Side-chain chemistry of a minibinder against a bark beetle-like protein

A binding site that mixes arginines and asparagines with leucines and aromatic rings poses a difficult chemical problem: a partner must cover the nonpolar surface without leaving polar groups stripped of water and unpaired. The bark beetle-like protein of Neoptera offered such a site, spread over strands and loops, to a minibinder of 68 residues with two helices. All structures and binding outcomes described here were computed predictions, and none was measured.

The target sequence, possibly one domain of the protein, was: MLYMAAGEVNPIVTIERNQIKSNCRALYGNFTTCKSSVEIDVQNTQSIFFRSNLVEQNIGGLFIKADSRSSATSLQGWIYNNLFVNNTNLPTLYVEGRQSSPYQEVTIFRNYFTRNYAQYHNNIVLKQVVSNFTYNFVRRNIGQQNLEVSGFDKVRLNIFQTTTHNGFYK

The starting binder was: QILEFNRDNPDLSREDIQELKRIFFRVTDEFDRDMAAAGGNPEEVARIRAKFDRDIEPLTRFEDRQDR

Predicted complex (target, then binder):
């Protein structure tokens, strides 16, 4: 399991060109400290770049959560050019913003999600964030839903190219 | 519905993941490099986007073959 916590003043975190494999491989019910394979807890102002990573054969994938108890928490995320393949049990991508202002923002594009099995969860969860989800390839994943967008405030979602493979879906 | 999809959708092998990795990161790295060099030139941007769409297409065909 890879855990990263932003410090009190750490405006930029860049995670790039990693091969993130076989993390958090304990049985699901035995993951008391593991929320995903890459966990980023935002406790202050944070810009996050997660790009050009291979995320394969993990329990979950990327988990980003903004601390809802602090009004100082601010998240801007850019998640792009990543390959998420064969990840299981938990959402492959999970982003949760603050429940109230200031709004958290994420831009998610040119990612390829394939053969991920979220079991009893949605594969991609965007909760309480202003999102731009465009030019992603979401193919042959298994979960409750491929994409969940939830939150009561504001969600801006633009999906332009979700390529659906035919021929072998029933 | 989901149970049927699961049965027909096995994990990719290590070899298949390596090939997927090779294609995907080559195409996305090239796209980023070309876009940086284009400097916002509209004709170059259009060309680069069209090339990306062409170059990524074999990756989806590769996946489709693995299910047969």

Each step made several swaps in the baseline, the best binder up to that point, so no outcome could be assigned to one swap alone.

In the first step, swapping Ile2 to Leu, Phe24 to Ile, Asp32 to Gln and Arg68 to Phe was predicted to weaken binding greatly. No reliable complex emerged. Binder positions 2 and 68 had made no lasting contact, whereas Phe24 had rested on the target's Asn81, Asn82, Leu83 and Tyr112, and Asp32 had formed a salt bridge with its Arg110. Losing that ring and that charge was the likelier cause.

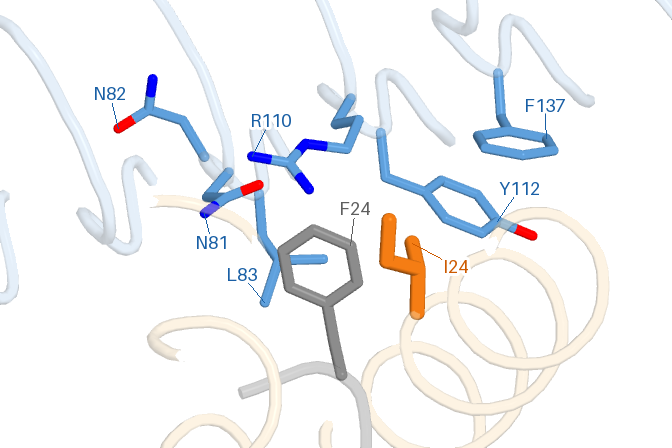
Phe24 to Ile beside target Asn81, Leu83 and Tyr112, with the old side chain gray, the new one orange and target residues blue. The close-ups each come from a single predicted structure, whose polar contacts are dashed; the text goes by what most predictions agree on, which may be fewer bonds.

The mutant with Phe25 to Met, Glu63 to Leu and Arg68 to Met was expected to bind less avidly than the baseline. Met25 kept the target's Ser52 and Asn53 but lost Leu54 and Leu83, the nonpolar part of the ring's footprint. Leu63 still lay against target Tyr112 and Thr114, but could neither hydrogen-bond to them nor pair with Arg139. Position 68 remained free.

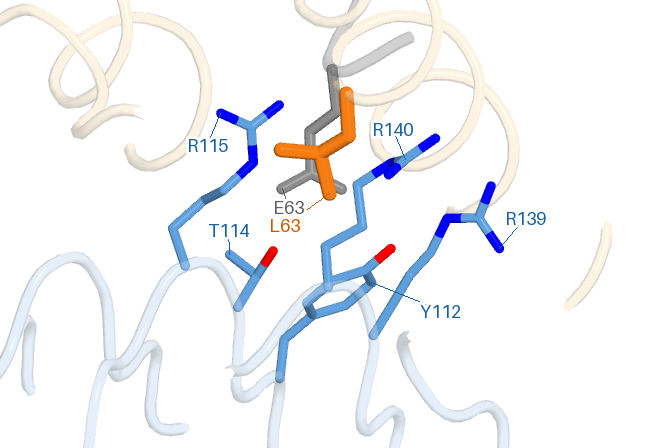
Glu63 to Leu beside target Tyr112, Thr114 and Arg139.

In the models, Phe24 to Ile, Asp29 to Phe, Phe52 to Ser and Asp67 to Arg appeared to compromise binding severely, and the binder's position became uncertain. Asp29 had paired with target Arg17, and Asp67 with Arg115 and Arg140, so an arginine at 67 would probably meet repulsion. Serine was also too small to replace Phe52 against the target's Arg110 and Phe137.

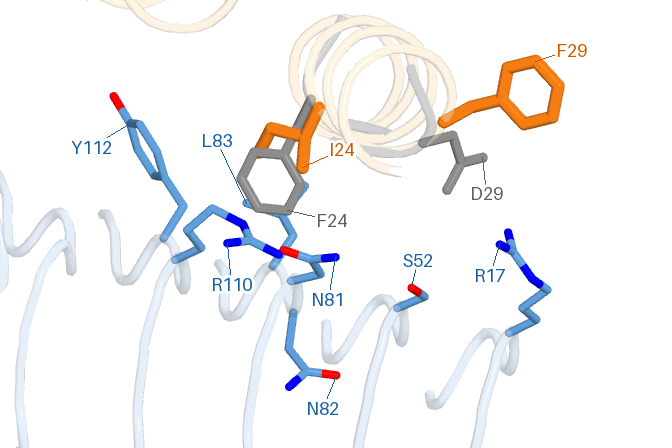
Phe24 to Ile and Asp29 to Phe near target Arg17, Leu83 and Tyr112, with the variant laid onto the earlier pose.

Upon swapping Pro10 to Arg and Arg49 to Tyr, the complex was predicted to form more readily. Arg10 gave up a backbone hydrogen bond to target Arg115 and settled against Tyr117. Tyr49 packed against target Tyr135, which the arginine had only grazed, and the binder's Glu63 gained a salt bridge to Arg115. A neutral ring plausibly suited this arginine-rich surface better than another cation. Both swaps entered the baseline.

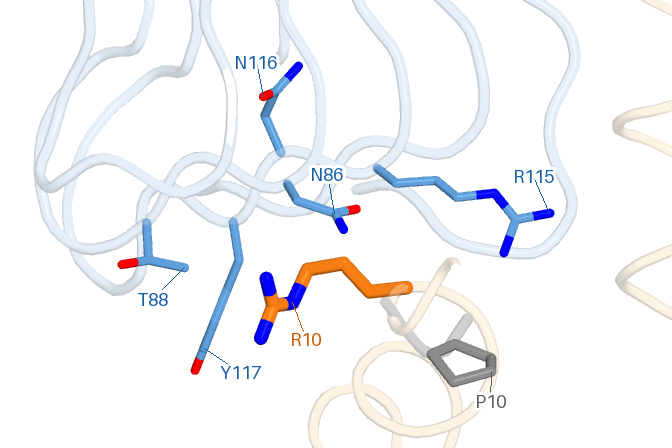
Pro10 to Arg beside target Arg115 and Tyr117.

Swapping Phe5 to Leu, Leu12 to Lys, Phe25 to Tyr and Asp64 to Glu sharply weakened predicted binding, leaving no dependable structure. Leu12 had lain against target Arg115, an unpromising neighbor for lysine. The added hydroxyl at 25 may have crowded the site by target Leu54 and Leu83, and a longer acid at 64 may have misaligned the salt bridges to Arg139 and Arg140.

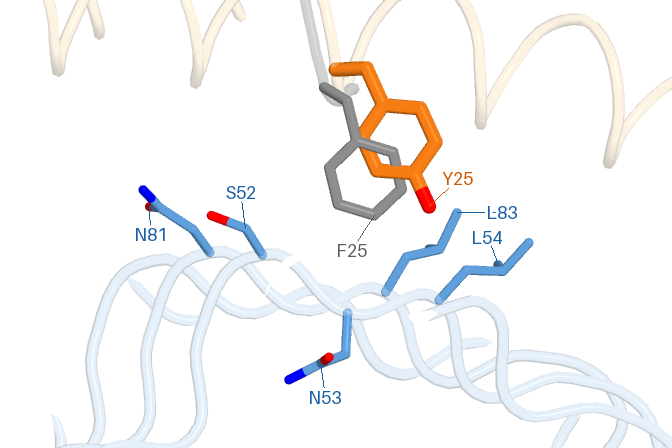
Phe25 to Tyr beside target Ser52, Leu54 and Leu83.

The mutant with Leu20 to Gln and Asp29 to Leu was expected to bind far less avidly. Leu29 lost the bridge to target Arg17, and Gln20 lost the leucine's light touch on Leu83, Val85 and Thr114. The binder shifted, and its Ile17 and Thr60 left target Val85 and Tyr112, respectively. Leu20 may therefore have supported the interface more than its faint contacts suggested.

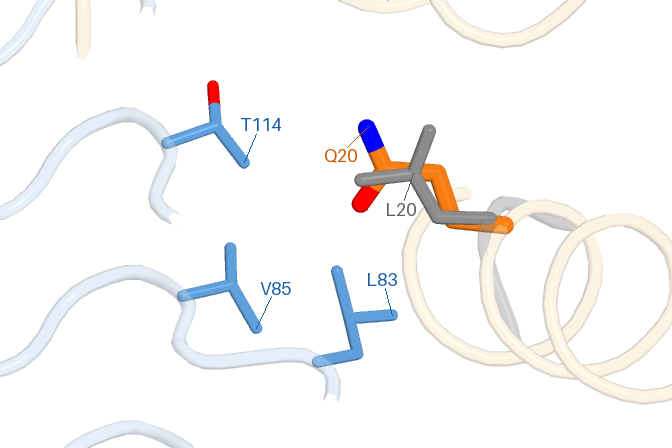
Leu20 to Gln beside target Leu83, Val85 and Thr114.

By the calculations, Lys21 to Leu and Phe25 to Ile appeared to compromise binding. Leu21 kept target Leu54 and added Leu83, but Ile25 held no persistent contact, and the bridge from binder Asp29 to target Arg17 disappeared. A short, branched side chain apparently lacked the reach of the ring.

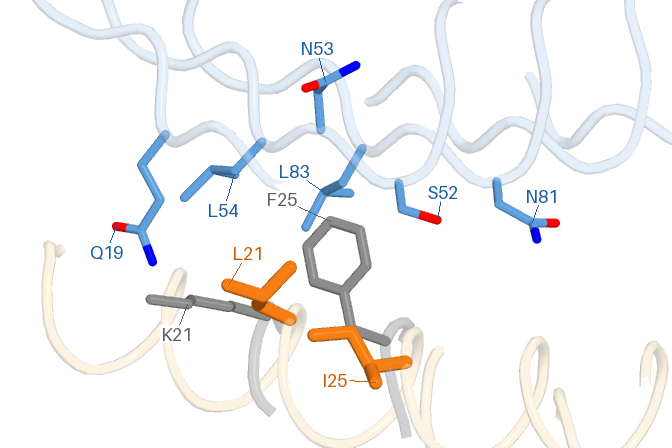
Lys21 to Leu and Phe25 to Ile beside target Asn53, Leu54 and Leu83.

Upon swapping Asn6 to Pro, Leu20 to Gly, Phe25 to Leu and Asp29 to Glu, the complex was predicted to form much less readily. With no trustworthy structure, the cause remained open. Glycine tends to destabilize a helix, and the ring over target Leu54 and Leu83 was again gone, so the longer acid at 29 could not be judged separately.

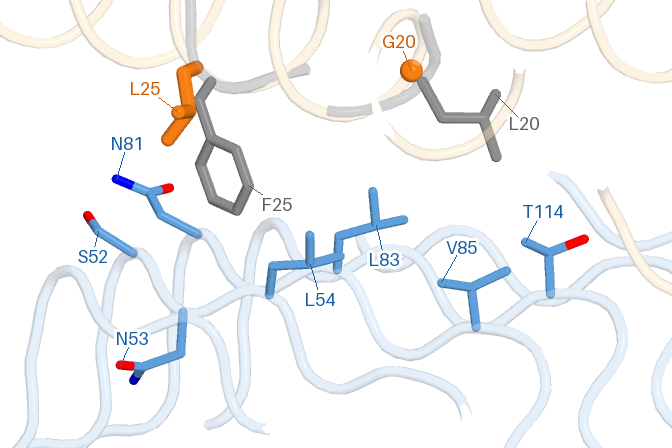
Phe25 to Leu and Leu20 to Gly near target Leu54, Leu83 and Val85.

Swapping Leu3 to Asn, Phe24 to Leu, Phe52 to Leu and Leu59 to Ile greatly weakened predicted binding, and no credible arrangement was found. Leu3 had been free, but binder Phe24 and Leu59 had shared target Tyr112, while Phe52 had covered Arg110 and Phe137. Nonpolar character alone was seemingly insufficient to preserve this packing.

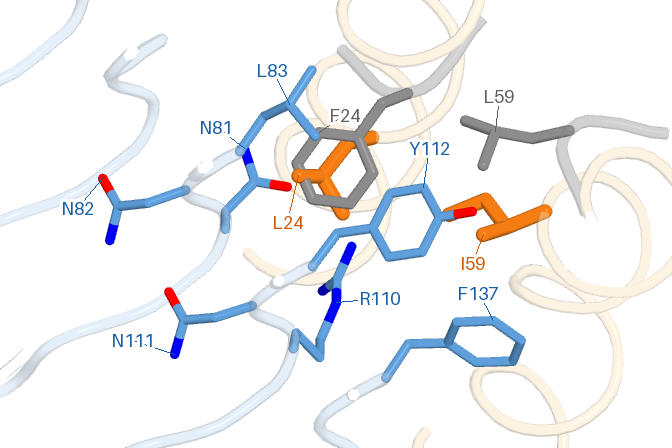
Phe24 to Leu and Leu59 to Ile near target Leu83, Tyr112 and Phe137.

The mutant with Asn9 to Gln, Arg10 to Trp, Phe24 to Leu and Phe52 to Leu was expected to bind far less avidly. Gln9 lost a backbone hydrogen bond to target Arg115, although Trp10 spread across Arg115, Arg140, Asn141 and Ile142. Leu24 retained only target Leu83, and Leu52 exchanged Phe137 for Tyr135. The new loop contacts apparently could not repay the loss of aromatic packing along the helices.

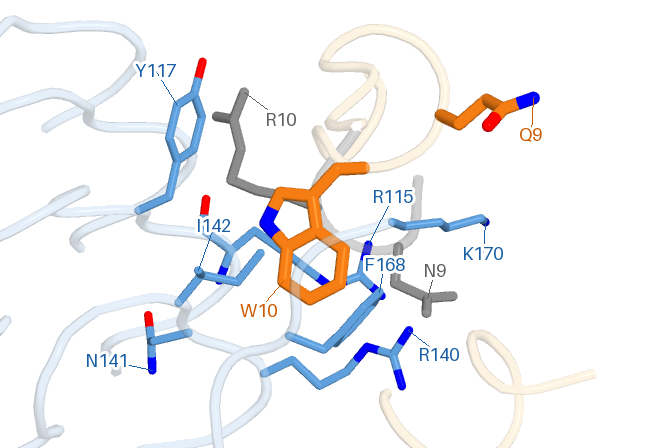
Arg10 to Trp and Asn9 to Gln beside target Arg115, Arg140 and Ile142.

In the models, Leu3 to Pro, Phe5 to Tyr and Arg14 to Asp appeared to boost binding. Arg14 had no stable partner, and in the starting design had sat near the like charge of the target's Lys21. Asp14 formed a salt bridge with that lysine and a hydrogen bond to Gln57, which probably outweighed its proximity to Glu56. Tyr5 moved from target Asn166 to Tyr117, while Pro3 made no lasting contact. All three swaps were carried forward.

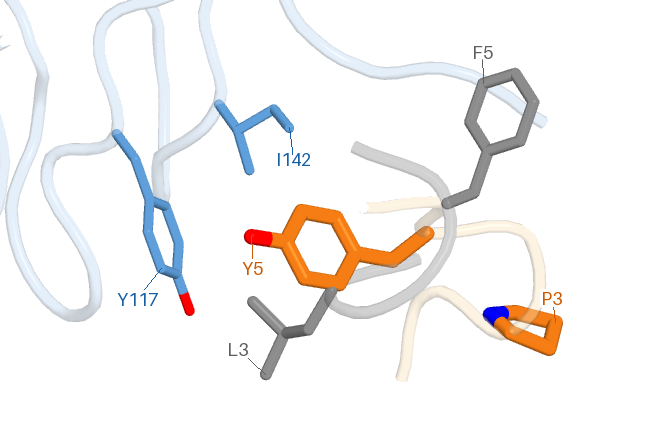
Phe5 to Tyr and Leu3 to Pro near target Tyr117 and Ile142, with the old binder laid onto the new pose.

Upon swapping Asp8 to Glu, Asp11 to Pro, Asp32 to Glu and Asp53 to Leu, the complex was predicted to form more readily. Leu53 packed against target Tyr135 and Phe160, a plausible gain over an acid that had barely reached Gln161. Glu32 preserved the bonds to target Asn81 and Arg110, Glu8 gained a backbone hydrogen bond to Arg140, and Pro11 loosened from Asn86. The binder's Ile2 and Pro3 also came to rest on target Tyr120 and Ile142, respectively. This variant became the baseline.

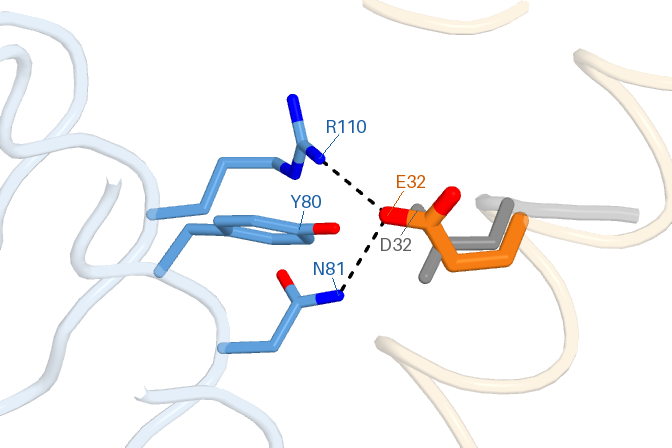
Asp32 to Glu beside target Tyr80, Asn81 and Arg110.

Swapping Gln18 to Asn, Phe24 to Met and Glu63 to Ala weakened predicted binding. Met24 kept most of the ring's partners, losing only target Asn82, and Asn18 lost a marginal contact with Gln19. Ala63 surrendered the hydrogen bonds to target Tyr112 and Thr114 and the bridges to Arg115 and Arg139, probably the heavier cost, although binder Thr60 now bonded to Tyr112.

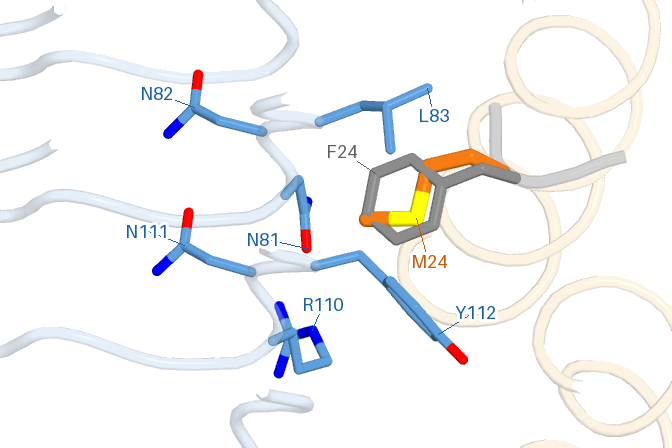
Phe24 to Met beside target Asn81, Leu83 and Tyr112.

The mutant with Phe52 to Leu and Glu63 to Arg was expected to bind far less avidly. Leu52 kept target Arg110 but lost Phe137. Arg63 abandoned the glutamate's polar network and only brushed target Arg115 and Arg140, consistent with repulsion between like charges. The bridge from binder Asp14 to target Lys21 also broke.

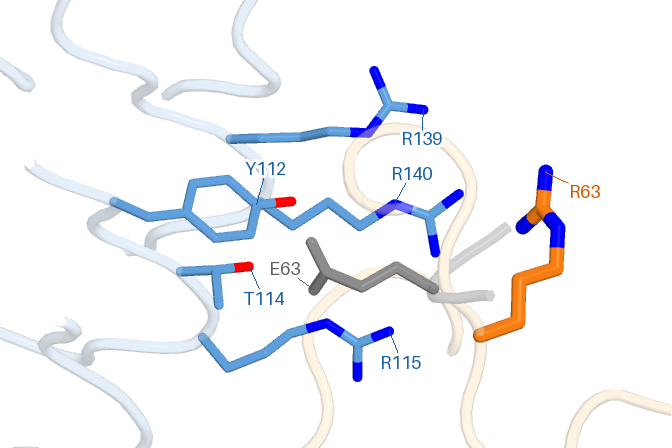
Glu63 to Arg beside target Tyr112, Arg115, Arg139 and Arg140.

By the calculations, Leu20 to Asn, Glu63 to Leu and Asp64 to Glu appeared to compromise binding severely. Asn20 merely grazed target Leu83, and Leu63 retained only packing on Tyr112. Glu64 kept its charge yet lost the bridges to target Arg139 and Arg140, suggesting that the placement of the acid mattered too.

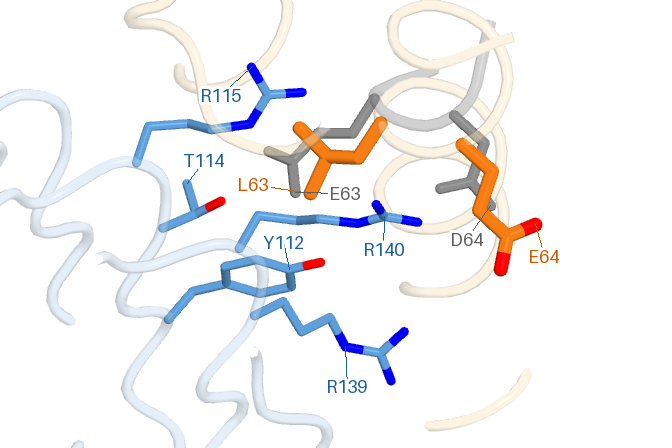
Glu63 to Leu and Asp64 to Glu beside target Tyr112, Arg139 and Arg140.

Upon swapping Arg10 to Ser, Leu12 to Ile, Phe25 to Met and Asp29 to Ala, the complex was predicted to form less readily. Ser10 and Ile12 preserved their backbone hydrogen bonds to target Arg115 and Asn86, respectively. The likelier causes were Met25, which again missed target Leu54 and Leu83, and Ala29, which could not pair with Arg17.

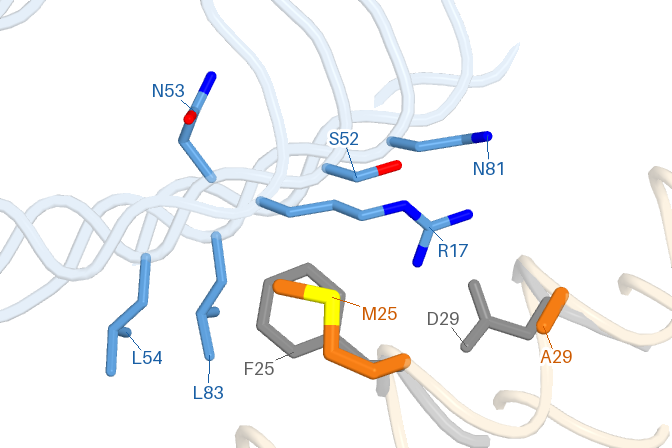
Phe25 to Met and Asp29 to Ala beside target Arg17, Leu54 and Leu83.

The best design came from the twelfth step, combining its swaps with those of the fourth and eleventh. It was predicted to bind far better than the starting binder, through a confidently modeled interface.

Its sequence was: QIPEYNRENRPLSDEDIQELKRIFFRVTDEFERDMAAAGGNPEEVARIYAKFLRDIEPLTRFEDRQDR

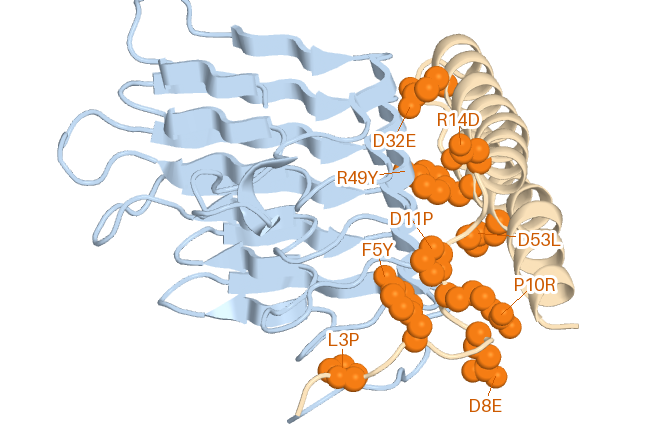
The whole final complex, with the target pale blue, the binder pale orange and side chains that differ from the start as orange spheres.

Overall, the predictions favored a phenylalanine core bordered by acids. Binder Phe24 covered target Leu83 and Tyr112, Phe25 covered Leu54 and Leu83, and Phe52 covered Arg110 and Phe137. Among the acids, Asp14 paired with target Lys21, Asp29 with Arg17, Glu32 with Arg110, and Glu63, Asp64 and Asp67 with the cluster of Arg115, Arg139 and Arg140. Predicted gains also accompanied binder Tyr49 and Leu53 against target Tyr135, and Tyr5 against Tyr117. Although no swap was tested alone, the models argued against replacing the core phenylalanines, putting a polar residue or glycine at binder position 20, lengthening Asp64, and neutralizing or reversing the acids that faced the target's arginines.